The target is guanylate kinase from Cyclophyllidea, possibly a single domain of the protein.

Target sequence: MSSDTSVISKEEPQCQREVEKASHSKAVPLVICGPSGSGKSSIIERLLHRNPNVFKVCISHTTRQKRPNEIDGKDYIFVTKEEFQAAIKRNEFVEFAVFSGNYYGTSKEQMEKVIQEEKVCIFELDTQGVEQIRKTGINPICVFIRPRNYAILEKRLRTYSVESEEHILQRLAIAHHEMQYALDEEVFDKVVTNENLESAVREIEFFLQQDERLHHLFTESRTPSKPATKKHYQQ

Starting nanobody (VHH), numbered sequentially: QVQLVESGGGLVQSGDSLRLSCTASGRIFSESTMGWYRQAPGKRRELVADIAIFGRTNYADSVKGRFTISRDNTKDTVYLQMNSLKPEDTAVYYCNAKFKDFDVDYWGKGTQVTVSS

Predicted complex (target, then binder):
Amino acid sequence: MSSDTSVISKEEPQCQREVEKASHSKAVPLVICGPSGSGKSSIIERLLHRNPNVFKVCISHTTRQKRPNEIDGKDYIFVTKEEFQAAIKRNEFVEFAVFSGNYYGTSKEQMEKVIQEEKVCIFELDTQGVEQIRKTGINPICVFIRPRNYAILEKRLRTYSVESEEHILQRLAIAHHEMQYALDEEVFDKVVTNENLESAVREIEFFLQQDERLHHLFTESRTPSKPATKKHYQQ
Amino acid sequence: QVQLVESGGGLVQSGDSLRLSCTASGRIFSESTMGWYRQAPGKRRELVADIAIFGRTNYADSVKGRFTISRDNTKDTVYLQMNSLKPEDTAVYYCNAKFKDFDVDYWGKGTQVTVSS
């Protein structure tokens, strides 16, 4: 083994670089975008369910107080507002937002951890989040989920929303804007009409399987897997 | 109008079991992550367990191995089987339906669980 110093290819930078290049160049995030009510969350849950060794949702940072049963580093990475704002200044987030007075965001580090597990990091983003991640140079695969038409979207919103008529109209106006934004082919790599959940999910899977950066994650018989189900979590 | 109705609460002895049920109306069940939360007097409401649309579960550490969440999509009902109950489990238990697609939560009115030592 020590005589293998002249056969240094096992530990040679060349071998390490080739493995590193292949992993680096073939794993990119998946961004799922679409108006509220388009079925994004159901599609993501189904993708995770059908492909448990391919996809992972990244752990977000938040300034919200940790609940007693939450675990720092598992549910969220809990930080102070000052720490979050400092991380913003250091450009450490791929995207961030404010919701109910608290910051939420996904760090570059957390995304990189998922990539190192040889998994596709899923981001569920609105159009503003899409603009943020596109500016980072990450070059994600961006998929837009649309309903068949506005009438179906409006019916679902009015059926399930507890909001005032004023707020419902605001959501519809936002959805209209997002649907128009999705017509720009340079923003989204794929637009999927969600009329049937299973068909939409299979369409996304097929599209991803054609991408040279990802196809190996779908063809491996024993993909790098998540840790086995822990005693504390059930699937 | 969406409604969540809990049942199955009560007063029990330490070590006993209870089964909570929550029935949803308004056709939200099949598109929602269903969950149980609890709130003891003077404490914040906390997650006990939830179950995603396709059956993935999540449990608070304090209840793992003792509590089991399940869902029956034909009855639009989520269950919480609570075994080996402890006085610390005493709380009002709330059913939650999280309809992420619209970023909307629905809550039940709650059912009291009291565990005497």

All structures and effects on binding described here were computed, and none was measured in an experiment.

Design 1 introduced F99->H + D101->R + F102->Y into CDR3 of the starting nanobody and was predicted to diminish binding. Neither the original nor the mutant could be placed reliably on the target, so there were no trustworthy contacts to explain the difference. The starting sequence remained the working design.

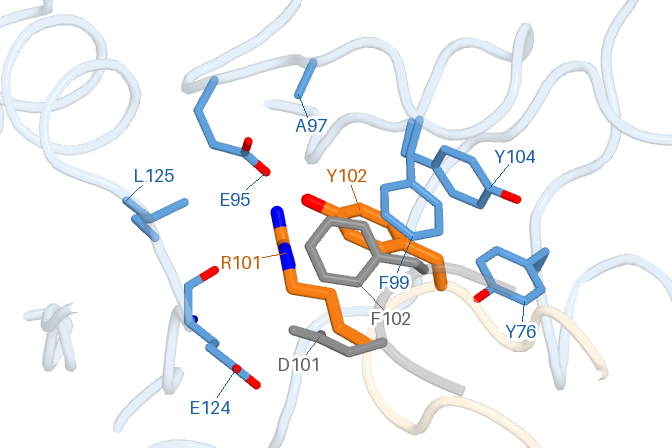
D101->R and F102->Y near target Y76, E95, Y104 and E124, with the old binder laid onto the new pose (old side chains gray, new ones orange, target residues blue). Only one of the repeated predictions is pictured each time, with dashes for its possible hydrogen bonds; the text goes by what most predictions agree on, which may be fewer bonds.

Design 2 combined T33->W in CDR1 with K98->F + F102->Y in CDR3. The modelled interface improved greatly, and a well-defined pose emerged. The new W33 lay against the target's helical residues S41 and E45. Y102 settled among target G37, R156, L157 and Y160, forming a hydrogen bond to R156 and another, through its own backbone, to R171. Tyrosine plausibly suited this site because it offers both a ring for packing and a polar tip. F98 made no consistent contact with the target. The gain could not be assigned to any one mutation, and all three entered the working design.

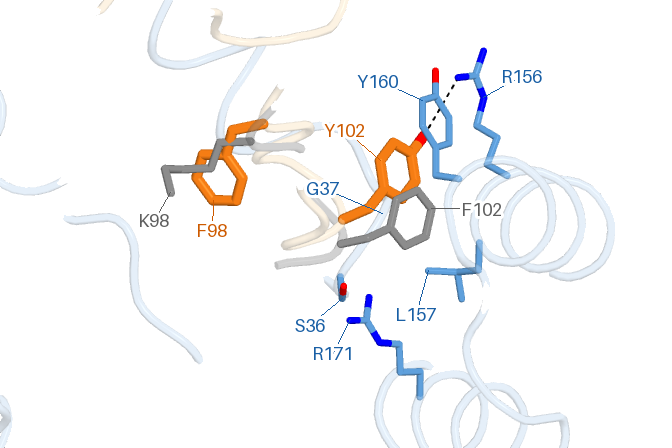
F102->Y and K98->F, shown with target G37, R156, L157, Y160 and R171.

Design 3 made the single CDR2 mutation F54->Y, which was expected to reduce affinity sharply. Like the phenylalanine, the tyrosine rested on target E45, R46, H49 and L197, and its backbone added a hydrogen bond to H49. The neighboring binder residue I53 lost its packing against E45. The extra hydroxyl may have nudged the loop in this pose, but such modest contact changes did not account well for so large a drop. The mutation was not kept.

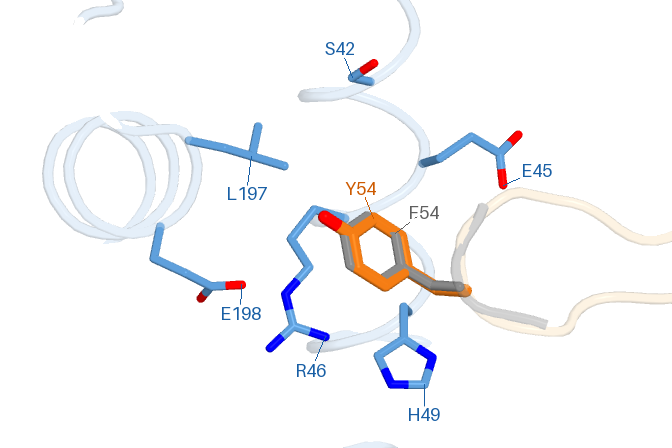
F54->Y beside target E45, R46, H49 and L197.

In design 4, Y59->Q in CDR2 was joined by K100->E + Y106->R in CDR3. Predicted binding fell steeply, and the pose became uncertain. In the working design, Y59 had only grazed target I71 and K74, K100 had packed against S41, and Y106 had formed a hydrogen bond to the backbone of Y160. Reversing the charge at 100 and replacing the aromatic ring at 106 could each have disturbed the seating of CDR3, although their effects were not separated. Design 2 stayed in place.

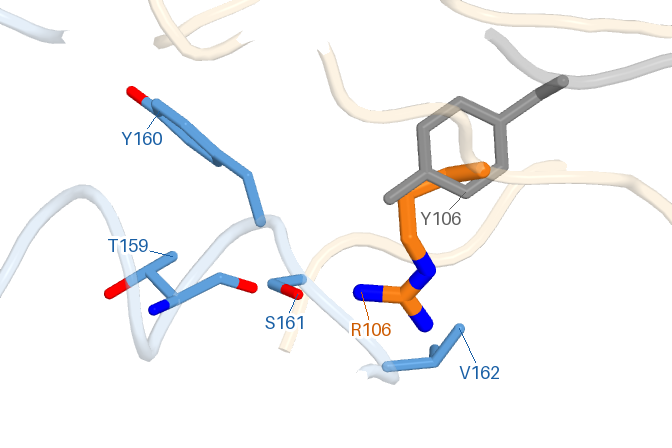
Y106->R next to target T159, Y160, S161 and V162.

Design 5, with A52->R + F54->Y in CDR2 + D103->N in CDR3, was predicted to boost binding. Where the small A52 had packed on target E45, the arginine reached a target loop, forming a salt bridge with D75 and a hydrogen bond to the backbone of N69. Y54 kept the contacts with E45, R46 and H49 but left L197. D103 had brushed target R171, whereas N103 had no persistent partner.

The pose also shifted. The binder's W33 exchanged its packing on S41 and E45 for a hydrogen bond to E45, and its E31 lost a hydrogen bond to target Y160. Its R27 came to rest on Y160, close to the like-charged R156. Since F54->Y alone had been harmful, the accompanying mutations evidently changed the balance. The new reach of R52 was a likely reason, though it was not isolated. This became the working design.

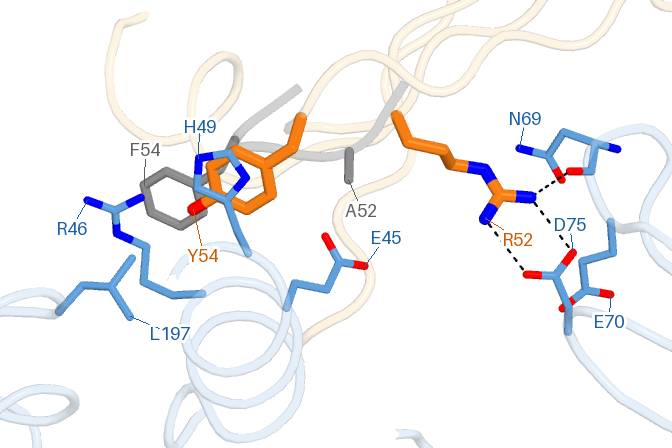
F54->Y and A52->R with target E45, R46, H49, N69 and D75.

Design 6 carried R52->G + Y54->W in CDR2 + Y102->E in CDR3. The modelled interface deteriorated severely, leaving no dependable pose. Glycine removed the side chain that had reached target N69 and D75, while tryptophan put a bulkier ring at the patch formed by E45, R46 and H49. Y102 had been hydrogen bonded to the backbone of target G37 and packed among G37, R156, L157 and Y160. Glutamate might seem a natural partner for R156, but it could not supply the same aromatic surface. With three contact sites altered together, the cause remained open, and the set was dropped.

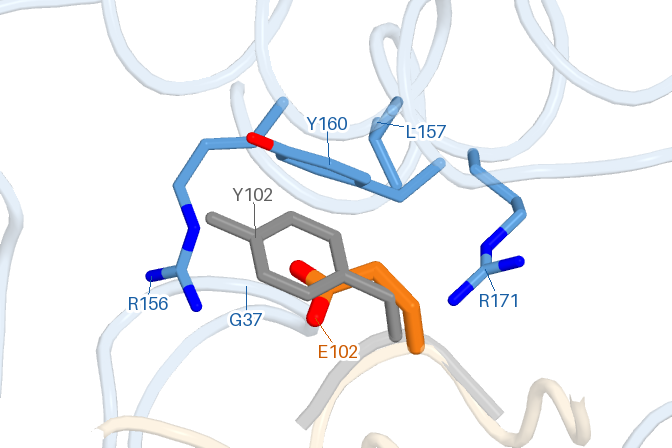
Y102->E among target G37, R156, L157, Y160 and R171.

For design 7, Y54->H in CDR2 + N96->Y + D101->H in CDR3, the expected affinity was much lower. No reliable pose remained. Y54 had covered the target's E45, R46 and H49, and N96 had made only a glancing contact with N69. D101 had been far more involved: it packed on target G39 and S41, accepted hydrogen bonds from the backbone of K40, S41 and S42 and the side chain of S42, and paired its own backbone with that of G37. This stretch is the kinase's P-loop, whose backbone NH groups normally cradle a nucleotide phosphate. A small carboxylate fits such a site much more naturally than histidine, making D101->H the leading suspect, though an unproven one. The working design was unchanged.

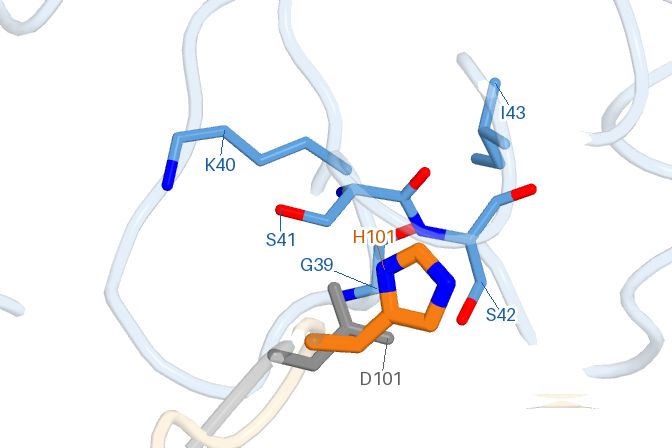
D101->H beside target G39, K40, S41 and S42, with the variant laid onto the earlier design's pose.

Design 8 brought together R52->A + N58->Y in CDR2 + F99->N in CDR3 and was predicted to diminish binding greatly. The nanobody again lacked a settled position. Alanine could not reproduce the links from R52 to target D75 and N69, tyrosine added bulk where N58 had lain against I71, and asparagine removed the ring that had touched Y160. As in design 6, losing R52 coincided with losing the pose, which suggested a role for it without establishing one. None of these mutations was retained.

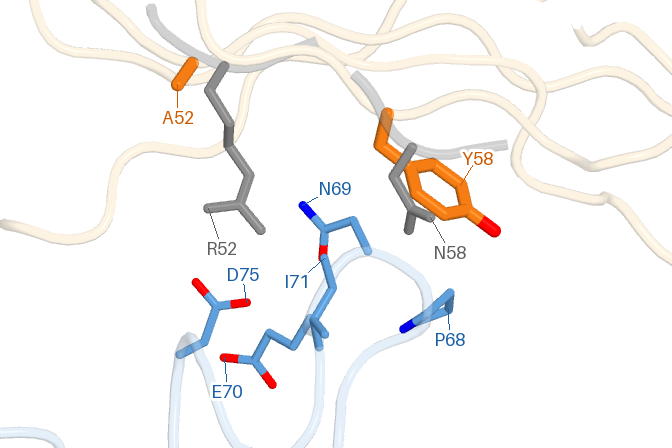
R52->A and N58->Y along target P68, N69, E70, I71 and D75.

With I53->V in CDR2 + D101->N + D105->P in CDR3, design 9 was expected to reduce affinity drastically. Its pose was unresolved. I53 had been at the very edge of target E45, whereas both aspartates had been firmly engaged. Asparagine at 101 preserved size but removed the negative charge facing the backbone of target K40 through S42. Proline at 105 eliminated a salt bridge with target R67 and would also have constrained the CDR3 backbone. Design 5 remained the working design.

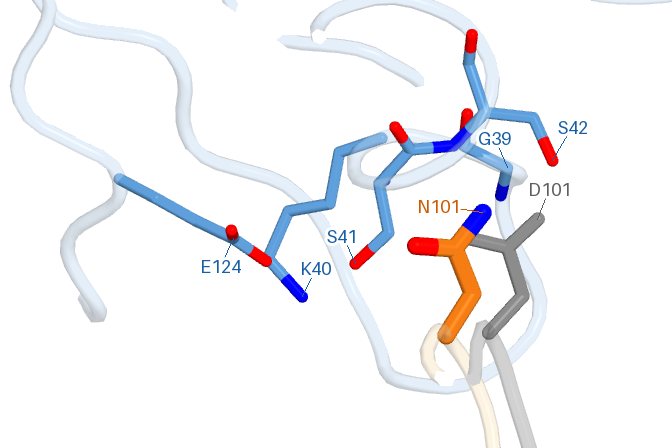
D101->N with target G39, K40, S41, S42 and E124, the variant laid onto the earlier design's pose.

Design 10 made W33->N in CDR1 + D50->N + Y54->L in CDR2. The modelled interface deteriorated markedly, and no credible placement survived. W33 had spanned two parts of the target, hydrogen bonding to E45 while packing on N69, and the shorter asparagine was unlikely to do both. D50 had also touched N69, and leucine at 54 removed the flat ring from E45, R46 and H49. The loss of aromatic surface was a reasonable explanation, but the charge change at 50 could have contributed. The set was discarded.

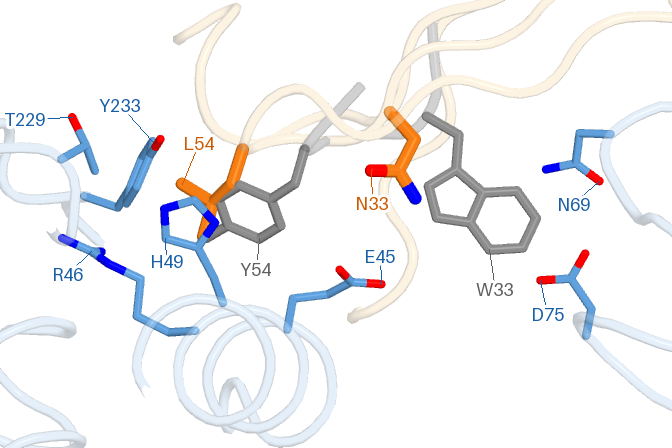
Y54->L and W33->N near target E45, R46, H49, N69 and D75.

Design 11 changed only R27->L in CDR1, and the prediction was for much weaker binding. Leucine kept the packing on target Y160 and removed the positive charge near R156, while the backbone of binder I28 gained a hydrogen bond to Y160. In CDR3, however, D101 lost its hydrogen bonds to target S42, gained a backbone hydrogen bond to S36 and approached the like-charged E124. Y102 also lost its bond to the backbone of target G37. Displacement of D101 apparently cost more than relieving the local repulsion gained, and R27 stayed.

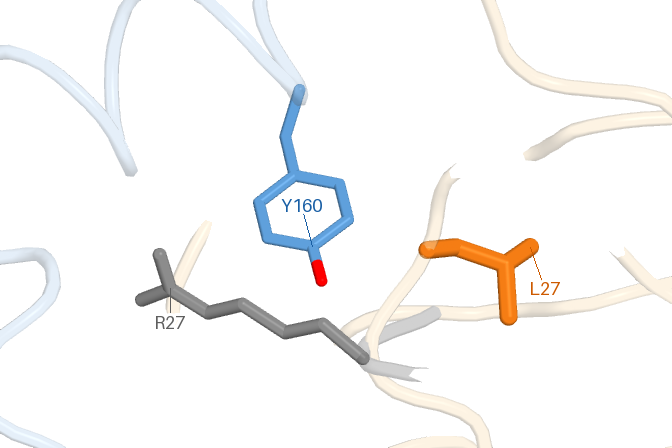
R27->L beside target Y160, with the old binder laid onto the new pose.

Design 12 tested I53->V alone in CDR2 and left predicted binding essentially unchanged. Valine, like isoleucine, only skimmed target E45, so removing one carbon had little to disrupt. This pointed to the aspartate mutations as the likelier source of the loss in design 9. The working design kept I53.

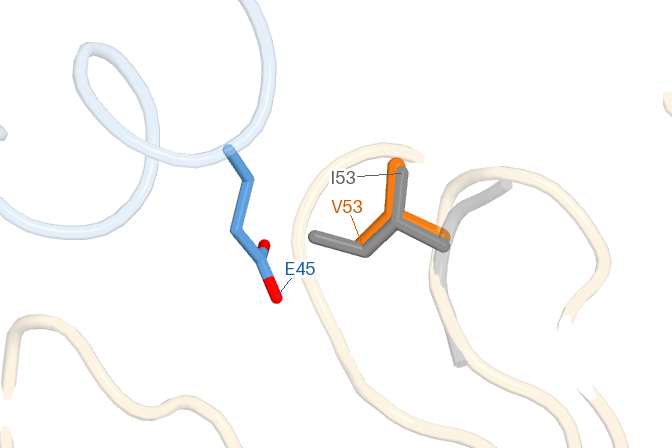
I53->V next to target E45.

The CDR2 mutation R56->Y in design 13 was expected to enhance affinity. It gave up a salt bridge with target D75 in exchange for packing against I71 and K74. Because the binder's R52 already paired with D75, another arginine may have added little, whereas a ring could cover the isoleucine and the hydrocarbon portion of the lysine. Y56 was carried into the working design.

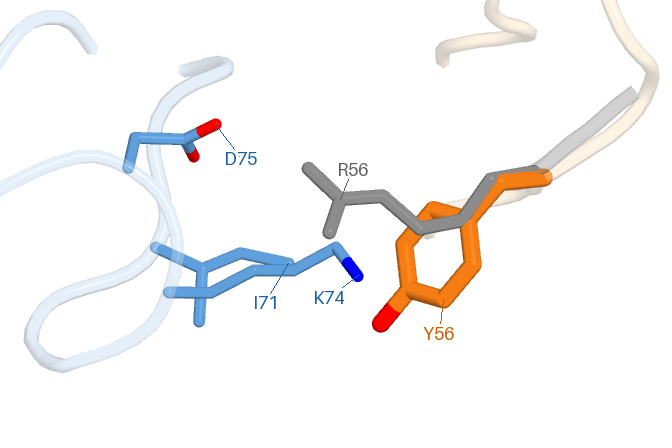
R56->Y with target I71, K74 and D75.

Design 14 introduced F98->V in CDR3, which was predicted to diminish binding substantially. F98 had made no steady contact when first introduced, but by now it packed on target R67. Valine lost that contact and only brushed N69. Binder residues W33 and D50 also left N69, and K100 left S41. New contacts from binder L47 to N69 and from the D101 backbone to G37 did not compensate. The large ring seemed to support the surrounding interface as well as cover R67, and it was retained.

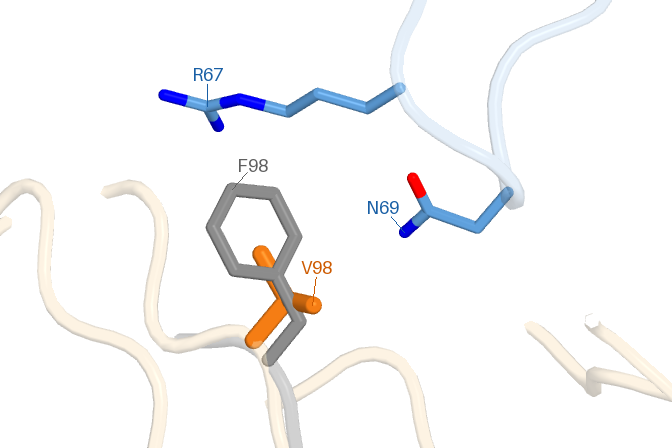
F98->V near target R67 and N69.

In design 15, F99->H in CDR3 was predicted to boost binding. The phenylalanine had packed on target Y160, while histidine made only light contact with S42. Binder R27 moved away from both Y160 and the like-charged R156, and Y102 lost its hydrogen bond to the G37 backbone. Easing the repulsion without displacing D101 may have helped, but the contacts offered no firm explanation. The same mutation had been part of design 1, in a background with no defined pose. Here it joined the working design.

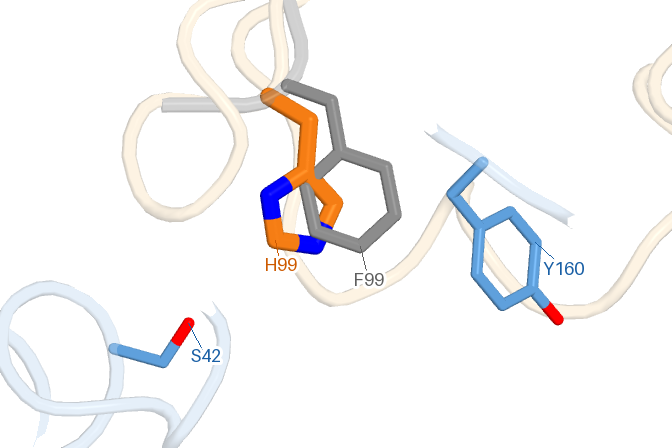
F99->H with target S42 and Y160.

Design 16 made W33->D in CDR1, and the modelled interface deteriorated sharply. Tryptophan had donated a hydrogen bond to target E45 and packed on N69. Aspartate held no stable contact, and the pose shifted. It lacked both the reach and the donor group of the indole, and its charge was probably unwelcome near the target's acidic E45, E70 and D75. The working design kept W33.

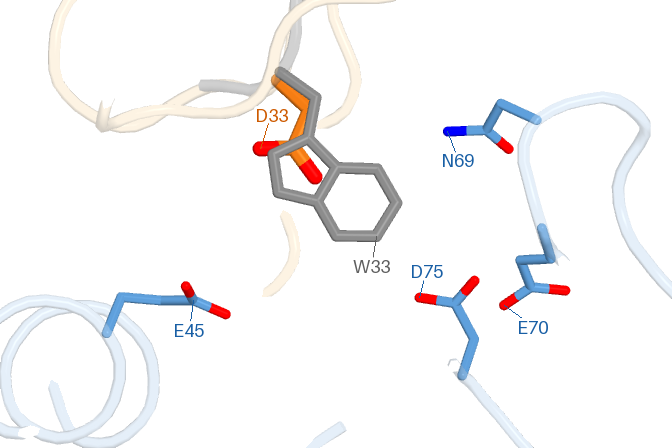
W33->D near target E45, N69, E70 and D75.

The best overall was design 15, carrying T33->W + A52->R + F54->Y + R56->Y + K98->F + F99->H + F102->Y + D103->N. It had a confidently modelled interface and was predicted to bind far better than the starting nanobody.

Final sequence: QVQLVESGGGLVQSGDSLRLSCTASGRIFSESWMGWYRQAPGKRRELVADIRIYGYTNYADSVKGRFTISRDNTKDTVYLQMNSLKPEDTAVYYCNAFHKDYNVDYWGKGTQVTVSS

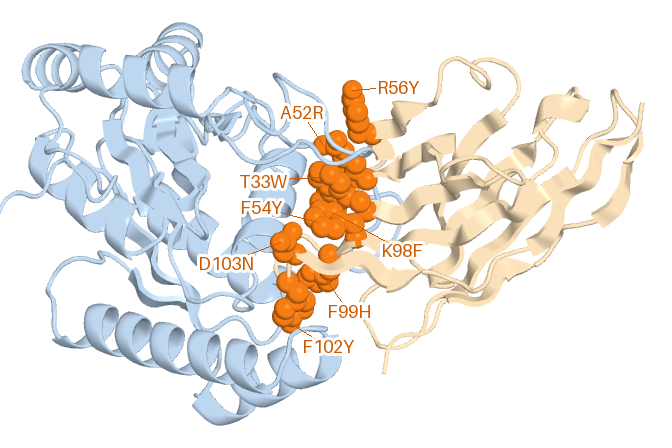
The whole final complex, with the target pale blue, the binder pale orange and the side chains that differ from the start as orange spheres.

The predictions favored a binder that engaged several neighboring patches of this target at once. At the center, they favored the small, negatively charged D101 against the backbone of target K40, S41 and S42, with the aromatic Y102 among G37, R156, L157 and Y160. Binder V2, G26, I28 and Y106 also gathered around Y160. The target loop from R67 to D75 suited a mixture of charges and rings: D105 and F98 at R67, the long, positive R52 at N69 and D75, and Y56 on I71 and K74, with framework Y37 and L47 on P68. The helix bearing E45, R46 and H49 was best served by an aromatic residue at binder position 54 and by W33, which linked E45 to N69.

Single mutations gave the firmest guidance. They favored large rings at 33 and 98, tyrosine over arginine at 56, histidine over phenylalanine at 99 and arginine over leucine at 27, while 53 tolerated valine. The preferences at 52, 101, 102 and 105 rested on contacts and combined mutations, and tyrosine at 54 appeared in an improved design only alongside other changes. The predictions argued against an acid at 33, a small side chain at 98, and any mutation, even a distant one, that pulled D101 from its site.